Swapping residues in an antibody against a Moraxella CDI immunity protein

The starting design is an antibody Fv whose heavy chain (HC) and light chain (LC) sit against a helix, a strand and nearby loops of the target, a CDI immunity protein domain-containing protein from Moraxella. Every structure and binding effect described here is computed, and none is measured.

Target sequence, possibly one domain of the protein: MNTIFNNIDVLDKFSTAKLFFNLVYQDNYFLTVIDYLIDRHGFVSDDIGCVFPDPDSYYEEDHFDGVRFFIGGQELTVSDDEFKNLLYEACEKYNKIHPNYNFFGTEPD

Starting design: VH: QVQLLESGGKLVKPGGSLRLSCAASGFSFDYYRMIWIRQAPGKGLEWISYIGYTGNRKIYADSLMGRFTISRDNAKNSLYLQMNSLRTEDTAVYYCARLSQLKHDKIISPNIIDHWGQGTLVTVSS VL: DIVMTQSPLSLPVTPGEPASISCRSSQSLLDILGLDLLEWYLQKPGQSPQLLIYLASERFSGVPDRFSGSGSGTDFTLKISRVEAEDAGVYYCMQSLRRRFTFGGGTKVEIK

Predicted structure:
């Protein structure tokens, strides 16, 4: 009901990512999360998150390709291009419900 | 070892232009957001510009009045600051700096400046 | 923009004695997750600044435990329990809640 991705198919390759965006939208974190993700700043709240690789990390678990979404024990790693498309789609759907918000623009001086 | 090395600072006349460079090494440059910070002689630190990791998202301090442009070339591990219409009040040491996030338990700290360059001096004088 | 106000401007300290530096912001620095997005930096004489504290109270890697940060919302404090000669320099608080970062005016710690 209070979602931005409606009717997520259980067979959808991107279901974990779309559900992630629905959860942060429902918790009123959506605008902050998008602002973080645009700059490859990870977001984690309780057992949900979207994280980026860190090839300079001491920990090998940070050495992956793409972008990782998780919800509890469910995990989805998508390519950088897939992530970009998901991010734009989430913002587009948000703007259908709310006044047009400029997610990707350069701030005026 | 993370290194940031600014260059291009020199004496210029008011109204002139100057391009600063920052060479990055020892880390995956294209994974990091970058900023410029300046410090006028005997004064405090002033953030002046921000650039996202792709180079698309750019933010400027109002004090620049549209005169400066930040850019990056990820293939060359380089950050740039194009300064136009320079004024005497732009005289400062200019630092490039790296923005990082730190993982702390289930918390990601969003915007810390964990490495600074040595600075390059820009003097704007007749 | 968020205005950051530091006091004192200058702080002469006898080695081995404590030091305390105040930082106040014009608006709350709490993010939506309840994290205080306030950092402390030290600029030693002739050097670039270095990170000491993030999230108002977390010491950065390699920072001695004589440095501690406290406070929340709009009022923050950096304490040095026993000042050493190497602690001389200018201390800056910075807000990182907005990417239009703003620094306090600085506090110069001098060793007497």
């Amino acid at each position: 009901m209070n979602t931005i991705f409606n009717n997520i198919d259980v067979l959808d390759k991107f279901s974990t990512a779309k559900l992630f965006f629905n959860l942060v939208y429902q918790d009123n974190y959506f605008l902050t999360v998008i602002d973080y993700l645009i700059d490859r700043h990870g977001f984690v709240s309780d057992d949900i998150g979207c994280v980026f690789p860190d090839p300079d990390s001491y920990y090998e678990e940070d050495h992956f390709d793409g972008v990782r979404f998780f919800i509890g024990g469910q995990e989805l790693t998508v390519s950088d291009d897939e992530f970009k498309n998901l991010l734009y789609e989430a913002c587009e759907k948000y703007n259908k419900i709310h006044p047009n918000y400029n997610f990707f623009g350069t701030e005026p001086d | 070892q993370v290194q940031l090395l600014e260059s291009g600072g020199k004496l210029v006349k008011p109204g002139g232009s100057l391009r600063l460079s920052c060479a990055a090494s020892g880390f995956s440059f294209d994974y990091y957001r970058m900023i410029w910070i300046r410090q006028a002689p005997g004064k405090g630190l002033e953030w002046i510009s921000y650039i996202g990791y792709t180079g698309n998202r750019k933010i400027y301090a109002d004090s620049l009045m549209g005169r400066f442009t930040i850019s990056r070339d990820n293939a060359k591990n380089s950050l740039y600051l194009q300064m136009n219409s320079l004024r005497t009040e732009d005289t400062a040491v200019y630092y490039c700096a790296r923005l990082s996030q730190l993982k702390h338990d289930k918390i990601i700290s969003p915007n810390i400046i964990d490495h600074w360059g040595q600075g390059t001096l820009v003097t704007v004088s007749s | 923009d968020i205005v950051m106000t530091q006091s004192p401007l200058s702080l002469p300290v006898t080695p081995g004695e404590p030091a305390s530096i105040s930082c106040r912001s014009s608006q709350s620095l709490l993010d939506i997750l309840g994290l205080d997005l306030l950092e402390w930096y030290l600029q030693k004489p002739g050097q670039s600044p270095q990170l000491l504290i993030y999230l108002a109270s977390e010491r950065f890697s390699g920072v001695p435990d004589r440095f501690s940060g406290s406070g929340s919302g709009t009022d923050f404090t950096l304490k040095i329990s026993r000042v050493e000669a190497e602690d001389a320099g200018v201390y800056y608080c910075m807000q990182s809640l907005r990417r239009r970062f703003t620094f306090g005016g600085g506090t110069k710690v001098e060793i007497k």

Numbering is sequential along each chain. HC Arg57 and LC Arg99 form salt bridges with Asp35 and Asp39 on the target's helix, while LC Ile32 and Leu33 rest against target Tyr29. The CDR-H3 loop lies along target His41, Gly42 and Val44, and CDR-H1 reaches target Pro53 and Asp56. Each mutant is built from, and compared with, the incumbent, the best design so far.

Problem: What happens with asparagine in place of HC Ile59?

Solution: Predicted binding is reduced. Ile59, in CDR-H2, packs against target Glu107, whereas the mutant cannot be placed on the target with confidence. A shorter, polar side chain probably makes a poorer partner for the carbon portion of that glutamate.

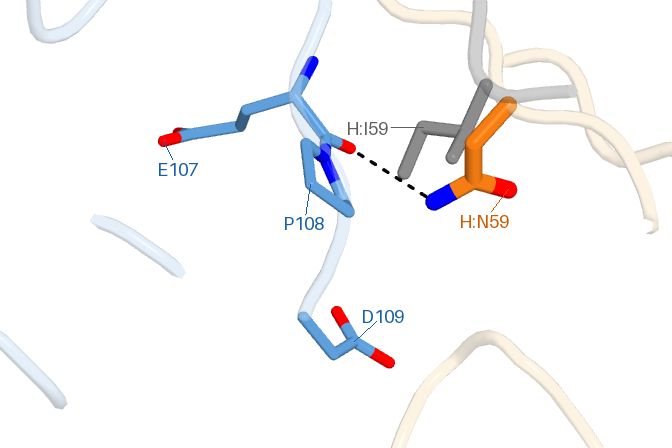
Asparagine in place of HC Ile59 near target Glu107, Pro108 and Asp109, with the old side chain gray, the new one orange and the target's residues blue. Each close-up shows one of several predicted models, with close polar atoms joined by dashes; the text goes by what most predictions agree on, which may be fewer bonds.

Problem: How does tyrosine in place of HC Gln101 fare?

Solution: It is predicted to bind far more weakly. This CDR-H3 glutamine lies against target His41 and hydrogen bonds to both that residue and the backbone of target Gly42. No reliable pose emerges with tyrosine, whose rigid ring may be unable to fit where the slender amide does.

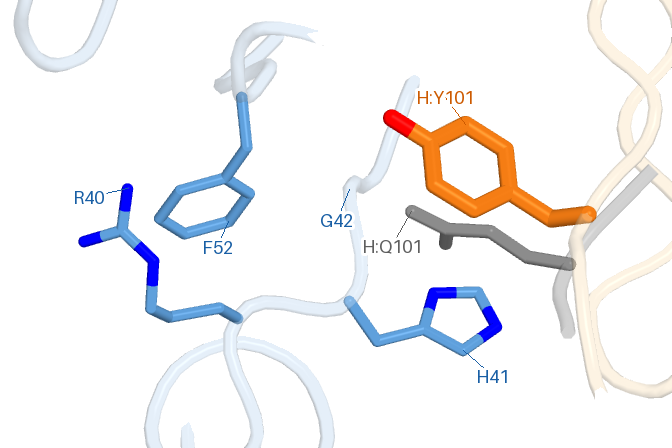
Tyrosine in place of HC Gln101, with target Arg40, His41, Gly42 and Phe52.

Problem: In CDR-L1, what does asparagine in place of LC Ile32 do?

Solution: The swap is predicted to destabilize the complex. Isoleucine presses against Tyr29 and Thr32 of the target's helix, and with asparagine the binding arrangement becomes uncertain. An aromatic ring and a threonine methyl group plausibly prefer a nonpolar neighbour.

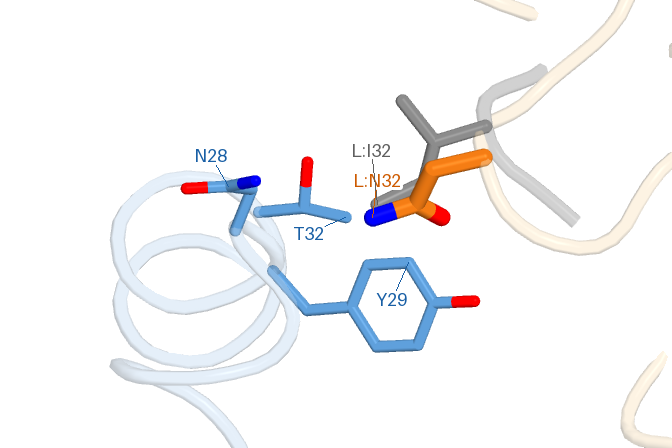
Asparagine in place of LC Ile32, with target Asn28, Tyr29 and Thr32.

Problem: Next door, LC Asp31 only grazes target Tyr36. What follows from leucine in its place?

Solution: Predicted affinity decreases sharply, and the mutant has no dependable pose. So faint a contact does not explain the loss. The aspartate may help shape CDR-L1, as short polar side chains often do in loops.

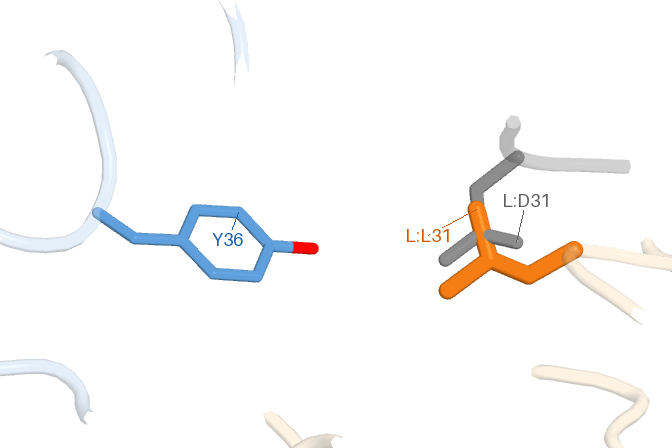
Leucine in place of LC Asp31, with target Tyr36.

Problem: What is the effect of lysine in place of HC Ser109, in CDR-H3?

Solution: Predicted binding is essentially unchanged. The serine just brushes target His41, and the lysine finds no lasting partner. Elsewhere, LC Arg98 gains a salt bridge and packing with target Asp109, while HC Tyr50 stops packing against target Asp39 and HC Pro110 loses its backbone hydrogen bond to target His41. These shifts may offset each other. The incumbent stays.

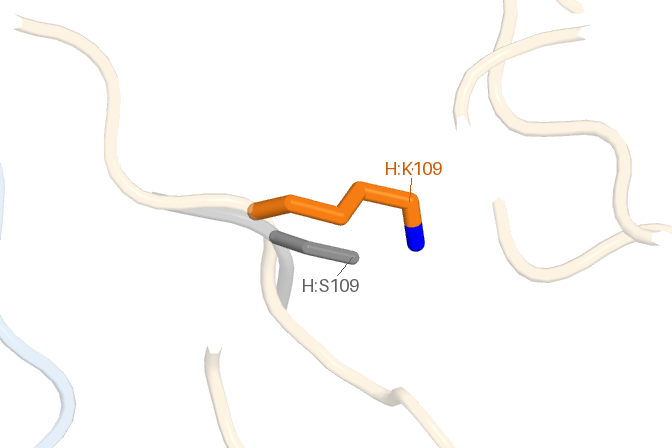
Lysine in place of HC Ser109, with no target residue near enough to be drawn.

Problem: How does glutamate in place of HC Gln101 compare?

Solution: This mutant ranks lower, and its position on the target is unresolved. Glutamate has nearly the shape of glutamine but cannot donate a hydrogen bond, and it brings negative charge to an acidic target. Taken with the tyrosine result, this suggests that both size and polar chemistry matter beside target His41 and Gly42.

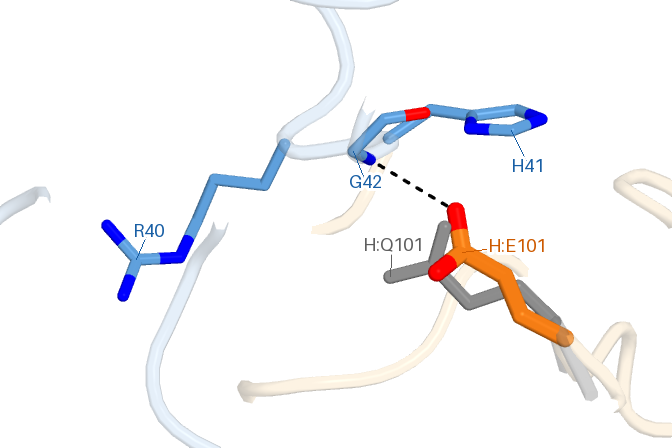
Glutamate in place of HC Gln101, with target Arg40, His41 and Gly42.

Problem: What about serine in place of LC Ile32?

Solution: Predicted affinity decreases. No trustworthy pose is found, so the packing against target Tyr29 and Thr32 has no clear replacement. Serine, like asparagine, is polar and probably offers this patch too little hydrocarbon surface.

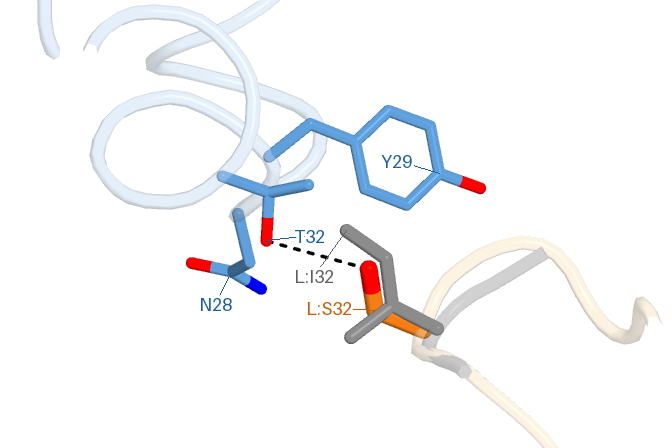
Serine in place of LC Ile32, with target Asn28, Tyr29 and Thr32.

Problem: What comes of glutamine in place of HC Ser109?

Solution: Predicted binding is greatly reduced, and the mutant does not settle into a clear pose. The serine's light touch on target His41 does not account for this. Nor does length alone, since the longer lysine is tolerated.

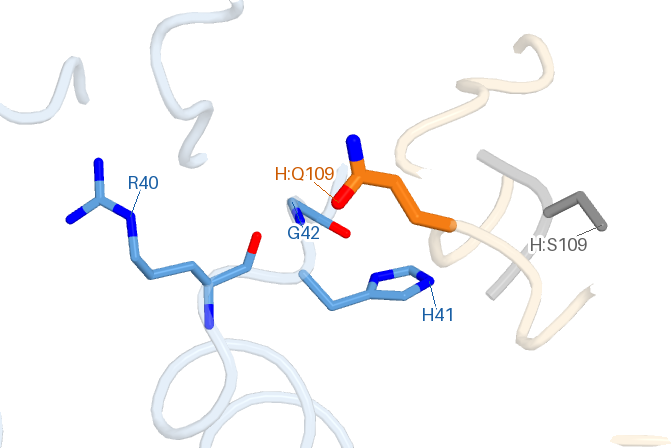
Glutamine in place of HC Ser109, laid onto the incumbent's pose, with target Arg40, His41 and Gly42.

Problem: How does the complex respond to valine in place of LC Ile32?

Solution: The mutant is predicted to bind more tightly, and it becomes the incumbent. Valine keeps the packing against target Tyr29 and Thr32, consistent with a preference for a nonpolar side chain. The new contacts lie elsewhere: HC Tyr53 hydrogen bonds to the backbone of target Asp39 and Arg40, and the backbone hydrogen bond to target His41 passes from HC Pro110 to HC Ser109. The smaller side chain may let the antibody seat itself a little differently.

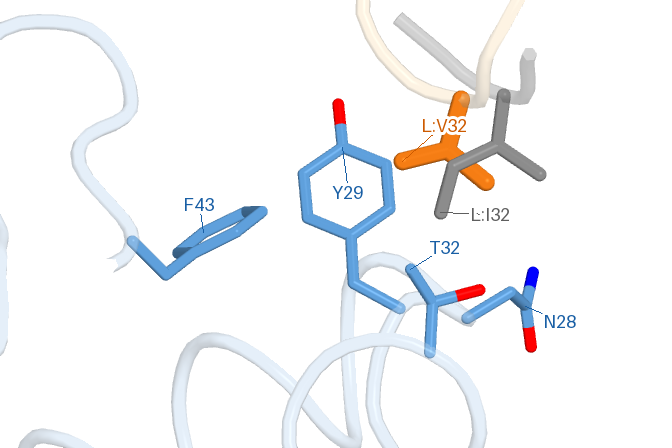
Valine in place of LC Ile32, with target Asn28, Tyr29, Thr32 and Phe43.

Problem: With LC Val32 carried forward, what does arginine in place of HC Ser109 do?

Solution: It is predicted to destabilize the complex severely. The serine's backbone now hydrogen bonds to target His41, while the arginine mutant cannot be positioned reliably. Arginine has the same backbone, so any disruption is presumably indirect. Given the lysine result in the earlier design, no simple rule of size or charge covers this position.

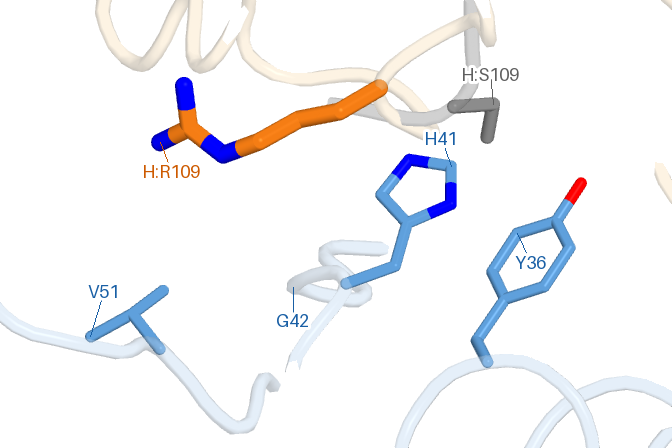
Arginine in place of HC Ser109, with target Tyr36, His41, Gly42 and Val51.

Problem: What is the joint effect of tryptophan in place of HC Tyr50, glutamate in place of HC Arg57 and valine in place of LC Leu33?

Solution: The mutant ranks far lower and lacks a credible pose. In the incumbent, Tyr50 hydrogen bonds to target Asp39, Arg57 pairs with target Asp35 and Asp39, and Leu33 packs against target Tyr29 and Phe43. A glutamate facing those aspartates should be repelled, but the swaps come together, so the loss cannot be assigned to any one.

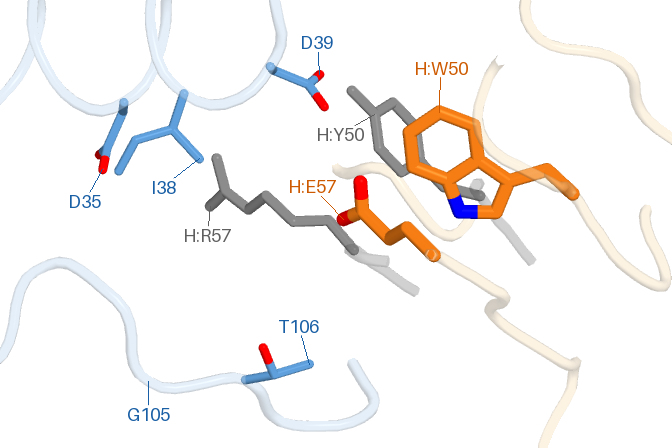
Glutamate in place of HC Arg57 and tryptophan in place of HC Tyr50, with target Asp35, Ile38, Asp39, Gly105 and Thr106.

Problem: What is the joint effect of proline in place of HC Tyr53, glycine in place of HC Asp105 and tyrosine in place of HC Asn111?

Solution: Predicted binding is improved, and all three swaps pass into the new incumbent. In CDR-H2, Pro53 still packs against target Asp39 but gives up the tyrosine's packing with target Arg40 and its hydrogen bonds to the backbone of both. HC Arg33 gains a hydrogen bond to the Asp39 backbone. In CDR-H3, Tyr111 rests against target His41, which asparagine hardly reached, while position 105 has no stable contact before or after. Ring packing and the removal of a negative charge could each help, but no mutant separates the contributions.

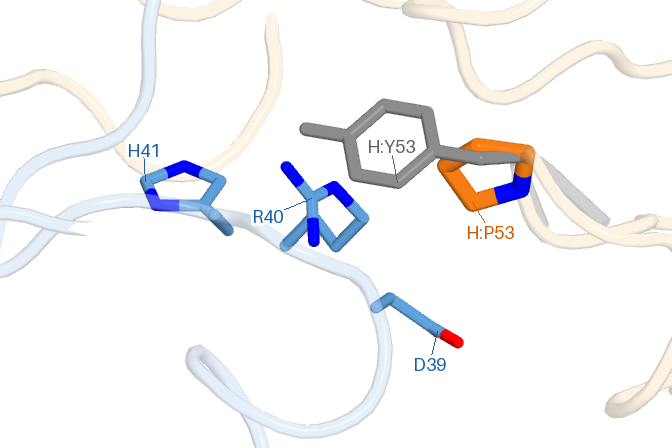
Proline in place of HC Tyr53, with target Asp39, Arg40 and His41.

Problem: What happens with proline in place of HC Arg57, asparagine in place of HC Gln101 and valine in place of HC Pro110?

Solution: Predicted affinity falls steeply, and no convincing pose remains. Proline cannot reproduce the salt bridges of Arg57 to target Asp35 and Asp39. Asparagine may be too short for the hydrogen bonds of Gln101 to target His41 and Gly42, and valine alters the loop where Pro110 meets target Tyr36 and His41. Any or all could be responsible.

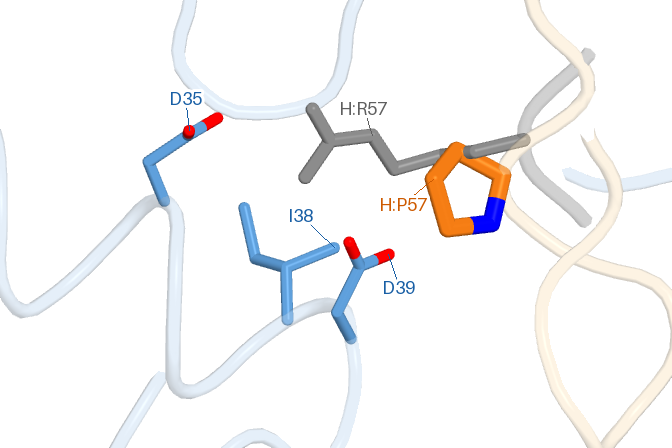
Proline in place of HC Arg57, with target Asp35, Ile38 and Asp39.

Problem: What does glycine in place of HC Pro110 do by itself?

Solution: It is predicted to stabilize the complex greatly, and this mutant takes over as incumbent. Proline packs against target Tyr36 and makes a backbone hydrogen bond to target His41, whereas the glycine backbone bonds to both. Around it, HC Ser109 gains a hydrogen bond to target Tyr36, HC Ile108 pairs backbone to backbone with target Val44, and HC Lys103 forms a salt bridge with target Asp54. HC Gln101 loses its hydrogen bond to target His41. Glycine has a free backbone NH and can adopt angles closed to proline, which probably lets CDR-H3 settle against the target's strand.

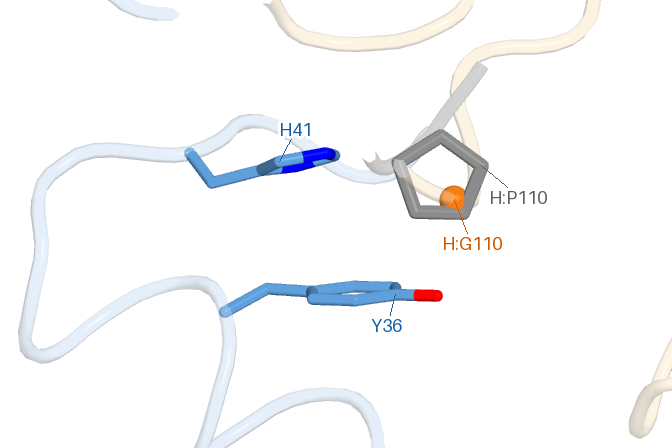
Glycine in place of HC Pro110, with target Tyr36 and His41.

Problem: In CDR-H2, how does aspartate in place of HC Asn56 fare?

Solution: It ranks about level with the incumbent and is not kept. Neither side chain holds a steady contact with the target, which may be why the added negative charge makes little difference.

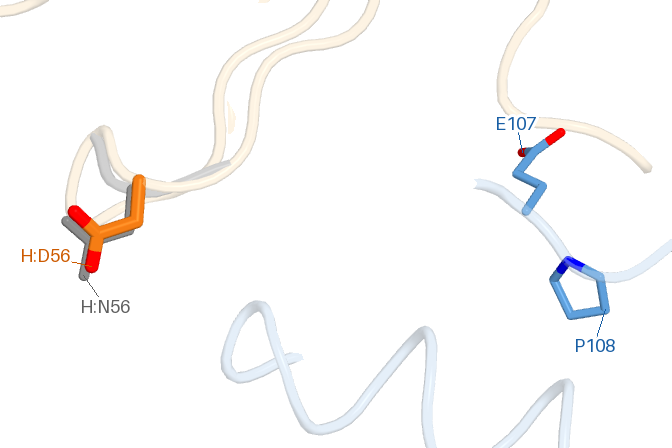
Aspartate in place of HC Asn56, with target Glu107 and Pro108.

Problem: What follows from isoleucine in place of LC Val32, restoring the starting residue?

Solution: Predicted binding is about unchanged, so valine stays. Both pack against target Tyr29 and Thr32, and isoleucine also reaches target Phe43. Valine's earlier advantage therefore seems to depend on the rest of the design, and here either branched, nonpolar residue serves.

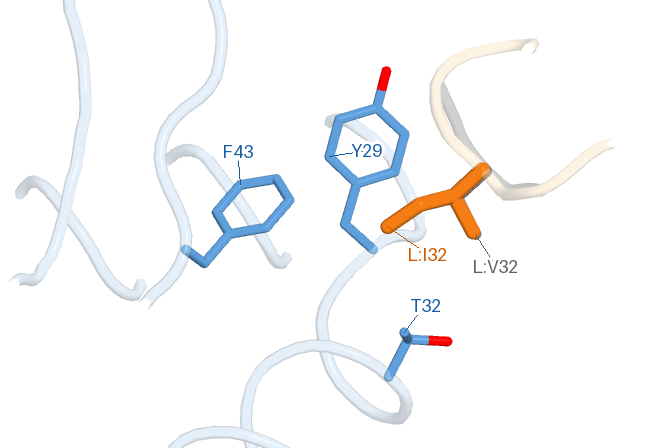
Isoleucine in place of LC Val32, with target Tyr29, Thr32 and Phe43.

Problem: What is the effect of leucine in place of HC Gly110?

Solution: The mutant is predicted to bind much more weakly. Leucine keeps the backbone hydrogen bond to target His41 but not the one to target Tyr36. Also lost are the bonds from HC Ile108 to target Val44, HC Lys103 to target Asp54 and HC Gln101 to target Gly42. Gln101 regains its hydrogen bond to target His41 and HC Ser109 packs against target Tyr36, apparently without compensating. Since leucine also has a backbone NH, glycine's advantage more likely comes from its small size and flexibility.

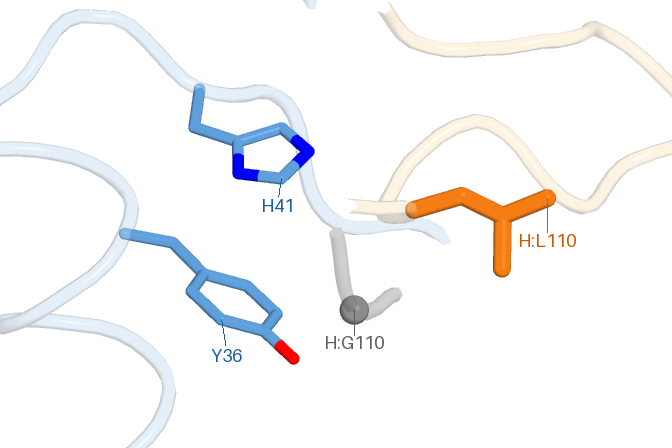
Leucine in place of HC Gly110, with target Tyr36 and His41.

The best design overall carries LC Val32 with HC Pro53, Gly105, Gly110 and Tyr111. It ranks far higher than the start, and its interface is predicted with confidence.

Final design: VH: QVQLLESGGKLVKPGGSLRLSCAASGFSFDYYRMIWIRQAPGKGLEWISYIGPTGNRKIYADSLMGRFTISRDNAKNSLYLQMNSLRTEDTAVYYCARLSQLKHGKIISGYIIDHWGQGTLVTVSS VL: DIVMTQSPLSLPVTPGEPASISCRSSQSLLDVLGLDLLEWYLQKPGQSPQLLIYLASERFSGVPDRFSGSGSGTDFTLKISRVEAEDAGVYYCMQSLRRRFTFGGGTKVEIK

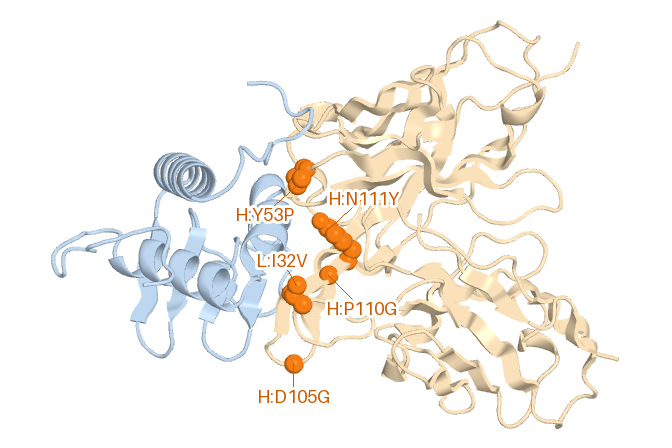
The whole final complex, with the target pale blue, the binder pale orange and the side chains that differ from the start as orange spheres.

The predictions favor a binder that meets target Asp35 and Asp39 with positive charge, supplied by HC Arg57 and LC Arg99, and with hydrogen bond donors such as HC Tyr50. That advice rests mainly on contacts, since Arg57 and Tyr50 change only alongside other swaps. The patch around target Tyr29, Thr32 and Phe43 suits nonpolar side chains: valine or isoleucine at LC 32, beside LC Leu33.

Along target Tyr36, His41, Gly42 and Val44, the predictions favor a closely fitting CDR-H3, with glycine at HC 110, glutamine at HC 101 and serine at HC 109. In the best design, HC Ile108 pairs with the target's strand, HC Tyr111 packs against target Tyr36 and His41, and HC Lys103 reaches target Asp54.

They disfavor asparagine or serine at LC 32, asparagine at HC 59, tyrosine or glutamate at HC 101, and proline or leucine at HC 110. Leucine at LC 31 and glutamine or arginine at HC 109 also fare badly, so a residue that hardly touches the target is not necessarily free to change.